Client: The target is a DUF402 domain-containing protein. Where on it does my 77-residue minibinder sit?

Consultant: On a surface of strands and loops that mixes aromatic side chains with charges of both signs. Every structure and binding verdict here is computed, not measured.

Client: Here is the target: MSVNSAEPPIEVDVILVKAGRTKIRYPAGLLHDDGTRLAVRAPWAGDGVRDFGFVRFEAGDVFTEYYWRDRWYSVKEVRTAAGVLKGWYCDITRPAVRTGTELVVEDLDLDLWRSADGADVRRLDEDEFAESGLTDRDPEAAAAAVAALEELERLARGDGFTGLLE

And the starting binder: QKLPEPTLKDYITLQRQLQVLEEYDDDDDDDGDDLDELLEEFSGSINELFYKYMGLEDVPPGNYIRYLRRFLEREAQ

This is the structural model for those sequences.
């Protein structure tokens, strides 16, 4: 009778949905799933440098992505290949749903960036949210999205995400 | 009118779309069914971004990788 080997690493497909359509499906390594929060790791495959002013994406950057079954946001922690923190890119989403190896997350357009030192906090893509029509189609979801962004911004301008991401 | 610069979100999306499509294209010694399914799955999103940032309409799926590469190379300069 053989002794079982260590369990293999788990890969999930992250499936980002917007307005009933898949935006992207990509593989990511599952770091943990405690039944409420999931964390995955996804290397950045960009070959060059893209400078947005408030952040530069570079080859070798790594996203550690956190999703919740009970929160209306995700948080992507961005580090260089050497492990240097750049900041956090946060999406406002519906709560994540995992079925087997598929992790489905519905994008609600609102976003937030927090720099590593917390000095630069930016709401992003508010015009996209306004143009989405969500407020008319699903006013409860729109209210949840706005409330979620307000919560993230309060954390970002305060003590940051350490408690949220521990 | 000039086309807008990509948002952070859309840049991440375009880069991940290219990454995934290139991965399947590299494995095309298989039949093309997996790539065709993926192209169909993404087609709505890709064409929306092509229109928004490149002014292109109705791009054939066989050209997606080429146009994504050109755009992302331009943005990285």
């Amino acid at each position: 009778m053989s002794v079982n080997s260590a369990e293999p690493p788990i890969e999930v497909d992250v499936i980002l949905v917007k307005a009933g359509r898949t935006k992207i499906r990509y593989p990511a390594g599952l770091l943990h799933d405690d039944g409420t929060r999931l964390a995955v790791r996804a290397p950045w495959a960009g070959d060059g440098v893209r400078d947005f002013g408030f952040v530069r994406f570079e080859a070798g950057d790594v996203f550690t992505e956190y999703y919740w079954r009970d929160r209306w946001y995700s948080v992507k922690e961005v580090r260089t290949a050497a492990g240097v923190l750049k900041g956090w890119y946060c999406d406002i989403t519906r709560p994540a749903v995992r079925t087997g190896t598929e992790l489905v997350v519905e994008d609600l357009d609102l976003d937030l960036w927090r720099s590593a030192d917390g000095a630069d906090v930016r709401r992003l893509d508010e015009d996209e949210f306004a143009e989405s029509g969500l407020t008319d189609r699903d006013p409860e979801a729109a209210a949840a999205a706005v409330a979620a962004l307000e919560e993230l911004e309060r954390l970002a301008r305060g003590d940051g995400f350490t408690g949220l991401l521990e | 009118q000039k086309l807008p610069e990509p948002t952070l979100k859309d840049y991440i999306t375009l880069q991940r779309q290219l990454q995934v499509l290139e991965e399947y294209d590299d494995d095309d010694d298989d039949d093309g069914d997996d790539l065709d399914e993926l192209l169909e799955e993404f087609s709505g999103s890709i064409n929306e971004l092509f229109y928004k940032y490149m002014g292109l309409e109705d791009v054939p799926p066989g050209n997606y990788i080429r146009y994504l590469r050109r755009f992302l190379e331009r943005e990285a300069q």

Each trial alters the template, meaning the best binder so far. Is T13->K a favourable swap?

Consultant: No, it is predicted to be unfavourable. T13, in the binder's first helix, only grazes target K23. Lysine reaches target I24, but binder K9 loses a hydrogen bond to the backbone of target D109. Added positive charge near K23 may also be unwelcome.

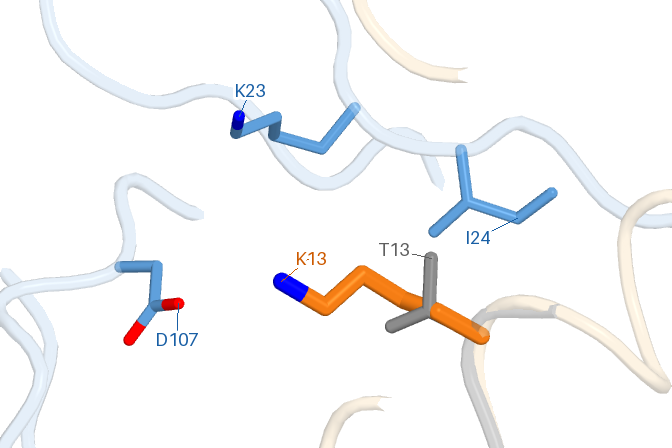
T13->K near target K23, I24 and D107, with the old side chain gray, the new one orange and target residues blue. These views use one predicted model apiece and draw its polar contacts as dashes; the description keeps to bonds found in a majority of the models.

Client: Does the E75->D variant bind less well than the template?

Consultant: Yes, less well in the prediction. E75, in the third helix, forms a salt bridge with target R50. Aspartate keeps the charge but has no steady target contact, presumably because it is one carbon shorter.

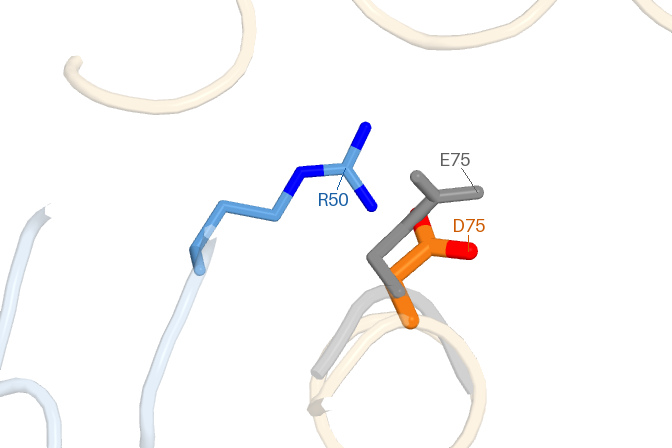
E75->D beside target R50.

Client: Rate P6->E together with R16->V.

Consultant: Very harmful, by prediction. Binder P6, in the opening loop, brushes target R50 and F52. Binder R16, in the first helix, lies against target I24 and Y26, hydrogen-bonds to the P43 backbone and pairs with E65. The variant cannot be placed reliably, so its contacts are unknown. Losing arginine's reach and charge is a plausible cause, but the swaps are not separated.

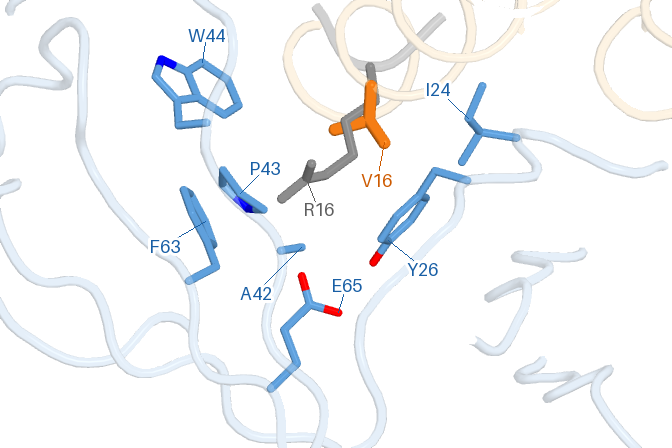
R16->V, with the variant laid onto the earlier design's pose, among target I24, Y26, P43 and E65.

Client: Assume E75->Q is introduced. Is binding predicted to drop?

Consultant: No, it is predicted to stay about level. The salt bridge gives way to faint contact with target V49 and R50. Glutamine has glutamate's length without its charge, so, given the aspartate result, reach may matter more than charge here.

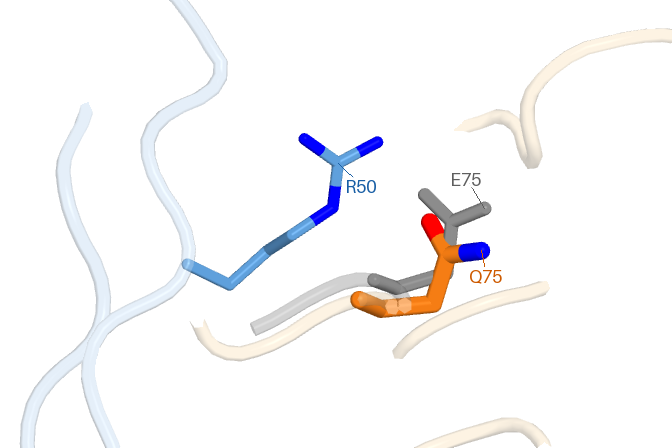
E75->Q beside target R50.

Client: What do Q15->E and E41->L together do to affinity?

Consultant: They lower the predicted affinity. In the first helix, E15 keeps glutamine's contacts with target W44 and G46, adds A45 and pairs with R50. However, binder E5 loses its own bridge to R50, and binder Y11 leaves W44. In the second helix, L41 still touches target T22 but cannot keep glutamate's bridge to R25. Either swap could be responsible.

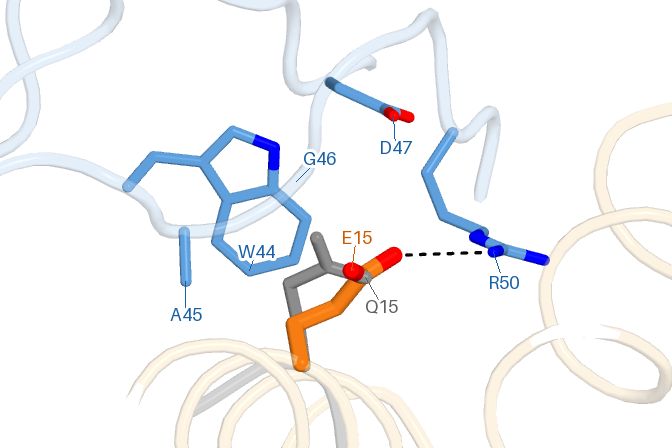
Q15->E near target W44, A45, G46 and R50.

Client: Does E48->W with E75->M represent an improvement?

Consultant: No, a predicted regression. Binder E48, in the second helix, pairs with target R21, whereas tryptophan finds no lasting partner. M75 trades the bridge to target R50 for a backbone hydrogen bond. Since glutamine is tolerated at 75, I suspect position 48, though methionine is not tested alone.

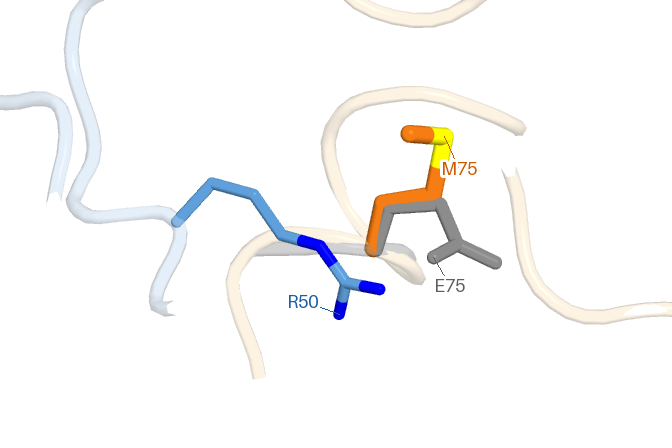
E75->M beside target R50.

Client: Is P6->V with L8->A a favourable change?

Consultant: Yes, it is predicted to be favourable, and this variant becomes the template. V6 rests against target F52, which proline only skims. In the first helix, L8 contacts target F52, F54, V55, F57 and Y89, while alanine keeps just F52. Binder R16 also trades its hydrogen bond with target P43 for one with Y26. Valine's nonpolar contact may help, or the smaller alanine may let the helix settle; neither can be credited alone.

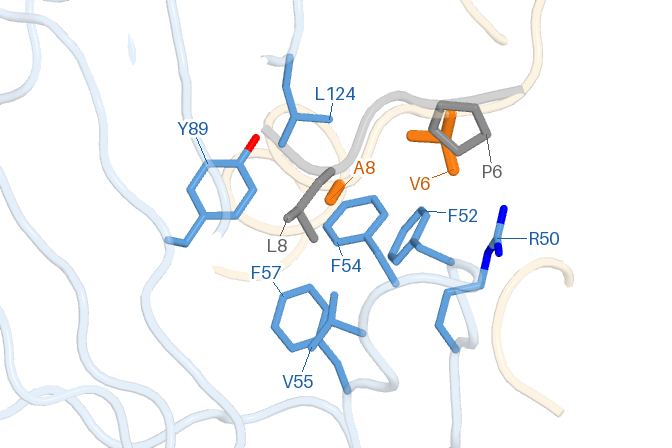
L8->A and P6->V near target F52, F54, V55, F57 and Y89.

Client: Does the I12->Q variant bind less well than this template?

Consultant: No, about as well in the model, so the template stands. I12, in the first helix, meets target W44, F57 and F63, and glutamine keeps W44 and F57. Binder R16 shifts its hydrogen bonding from target Y26 to the A42 and P43 backbone. Glutamine's carbon stem may cover enough of the rings to stand in for isoleucine.

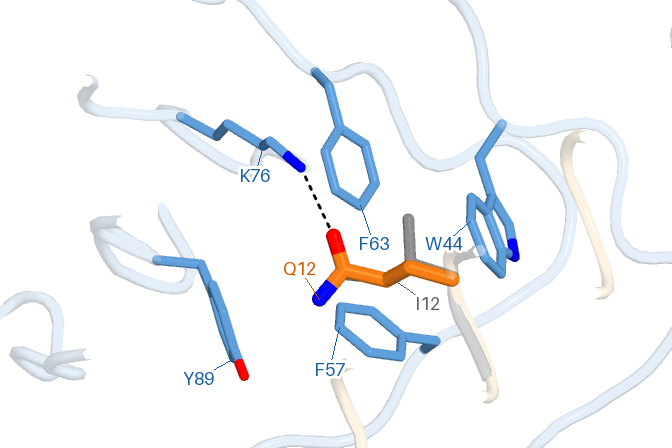
I12->Q among target W44, F57 and F63.

Client: Rate T7->Y.

Consultant: Severely harmful to predicted binding. T7, in the opening loop, makes only slight contact with target F52 and D125. Tyrosine hydrogen-bonds to target D127 and leans on E128, but binder Y11 loses target F57 and binder F42 loses target T22. The bulky ring may shift the binder at a cost its new contacts cannot repay.

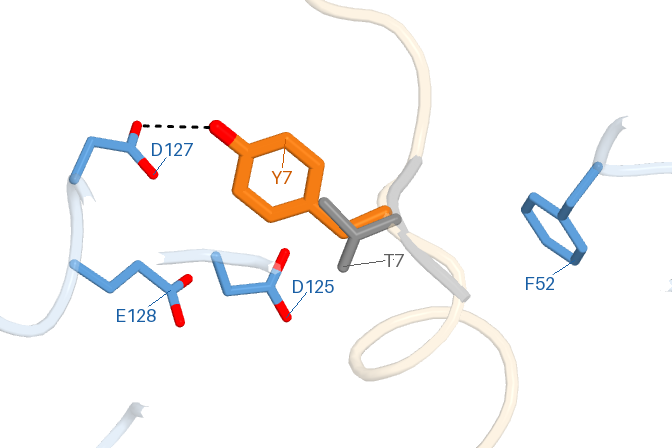
T7->Y near target F52, D125, D127 and E128.

Client: Assume Y11->K is introduced. Is binding predicted to drop?

Consultant: Yes, it is predicted to drop sharply. Y11, in the first helix, nestles among target W44, R50, F52 and F57, and lysine retains only F52. Binder V6 and A8 also lose F52, and binder E5 loses its bridge to R50. A broad ring seems suited to this aromatic patch, whereas lysine is narrow and brings positive charge toward R50.

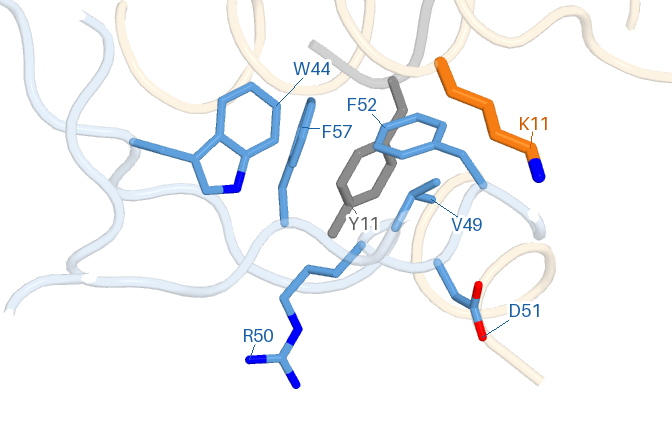
Y11->K among target W44, R50, F52 and F57.

Client: What does Q17->T do to affinity?

Consultant: Nothing meaningful; predicted affinity holds steady. Q17, in the first helix, hydrogen-bonds to the backbone of target K23 and touches I24. The shorter threonine loses that bond and hardly reaches I24, which suggests these contacts contribute little.

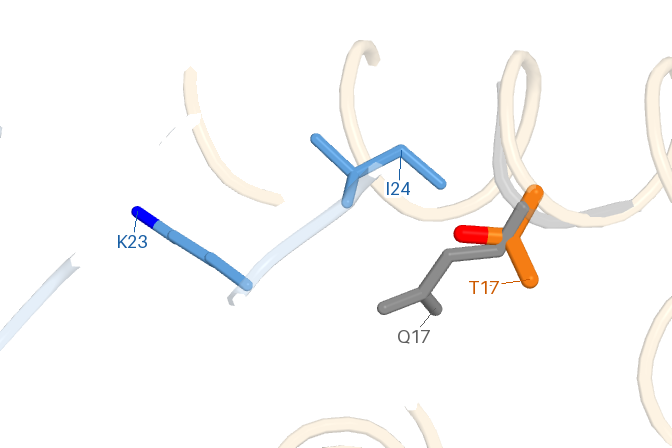
Q17->T beside target K23 and I24.

Client: Does R16->E with S45->A represent an improvement?

Consultant: No, a large predicted regression. E16 lies against target I24 and Y26, but arginine's hydrogen bond to Y26 and bridge to E65 are gone. In the second helix, A45 still touches target K23 but loses serine's hydrogen bond to its backbone. An acid facing target E65 is the likelier cause, though both swaps may contribute.

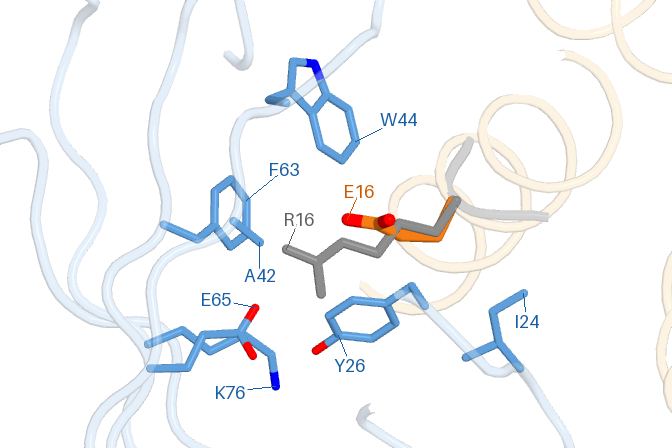
R16->E near target I24, Y26 and E65.

Client: Is Q17->E favourable?

Consultant: It is predicted to be neutral. Glutamate keeps the contact with target I24 and loses the hydrogen bond to the K23 backbone, for which it has no side-chain donor. As with threonine, that bond appears dispensable.

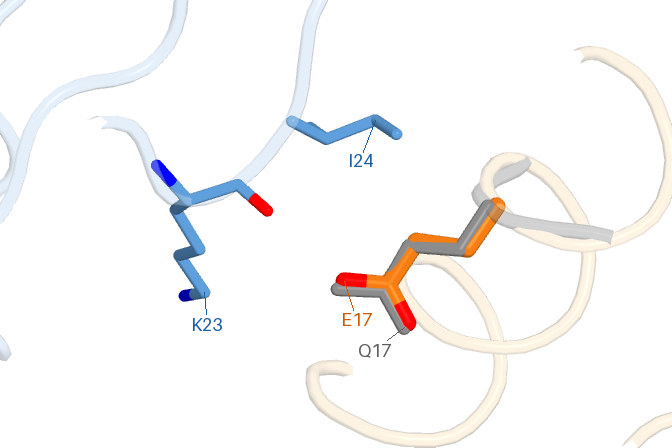
Q17->E beside target K23 and I24.

Client: Does the A8->V variant bind less well than the template?

Consultant: No, it is expected to bind about as well, and alanine stays. Valine keeps target F52 and recovers F54, F57 and Y89, while binder K9 loses some packing with target D111. Touching more of these rings brings no evident gain.

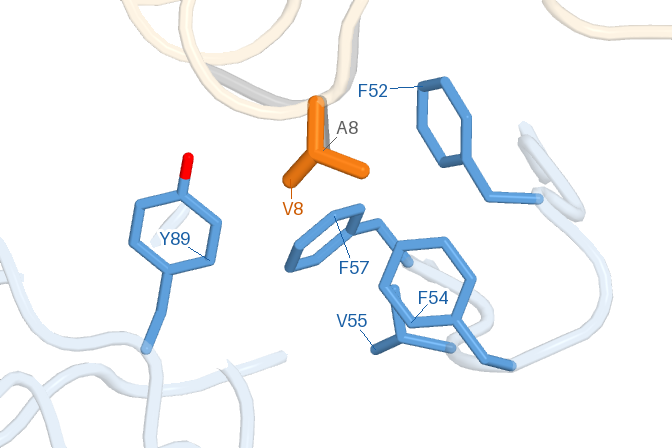
A8->V among target F52, F54, F57 and Y89.

Client: Rate L38->Y.

Consultant: Beneficial, the prediction says, so it joins the template. L38, in the second helix, has no consistent target contact, while tyrosine lies against target R25. Aromatic rings pair well with arginine's flat, charged end, which may explain the gain. Binder Q19 also gains a hydrogen bond to the backbone of target A45, although binder E41 loses its bridge to R25 and binder Q17 its bond to target K23.

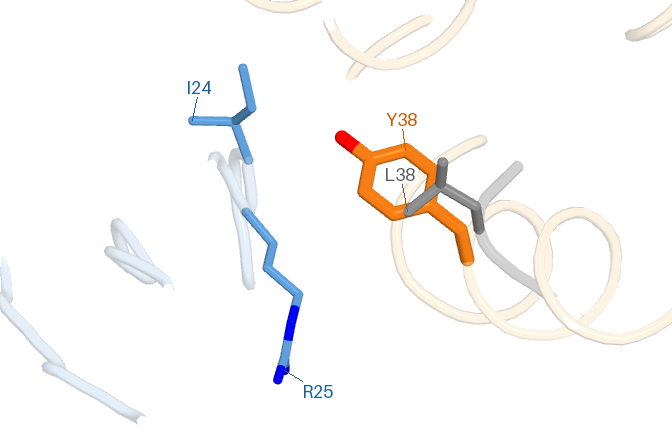
L38->Y beside target I24 and R25.

Client: Which design is best overall?

Consultant: The one carrying P6->V, L8->A and L38->Y. It is predicted to bind far better than the start, with a confidently modelled interface.

Its sequence is: QKLPEVTAKDYITLQRQLQVLEEYDDDDDDDGDDLDEYLEEFSGSINELFYKYMGLEDVPPGNYIRYLRRFLEREAQ

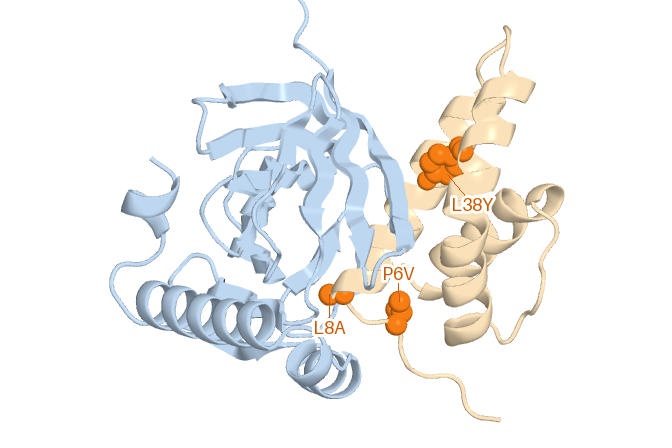
The whole final complex, with the target pale blue, the binder pale orange and side chains that differ from the start as orange spheres.

Client: So what does this target want from a binder?

Consultant: The predictions favour a first helix with an aromatic ring at 11, against target W44, R50, F52 and F57. They also appear to favour arginine at 16, reaching target Y26 and E65, though it is only ever replaced alongside another swap. Near target F52, valine at 6 suits a small nonpolar residue at 8. Binder K9 pairs with target D91, D107 and D111, but is never varied.

In the second helix, they favour tyrosine at 38 against target R25, with binder F42 covering the same strand and binder E48 pairing with target R21. Position 75 does best with glutamate or glutamine near target R50. Position 12 accepts glutamine, and 17 accepts threonine or glutamate.

They disfavour tyrosine at 7, lysine at 11 or 13, aspartate at 75 and, less certainly, valine or glutamate at 16. A new contact is worth judging by what it displaces elsewhere.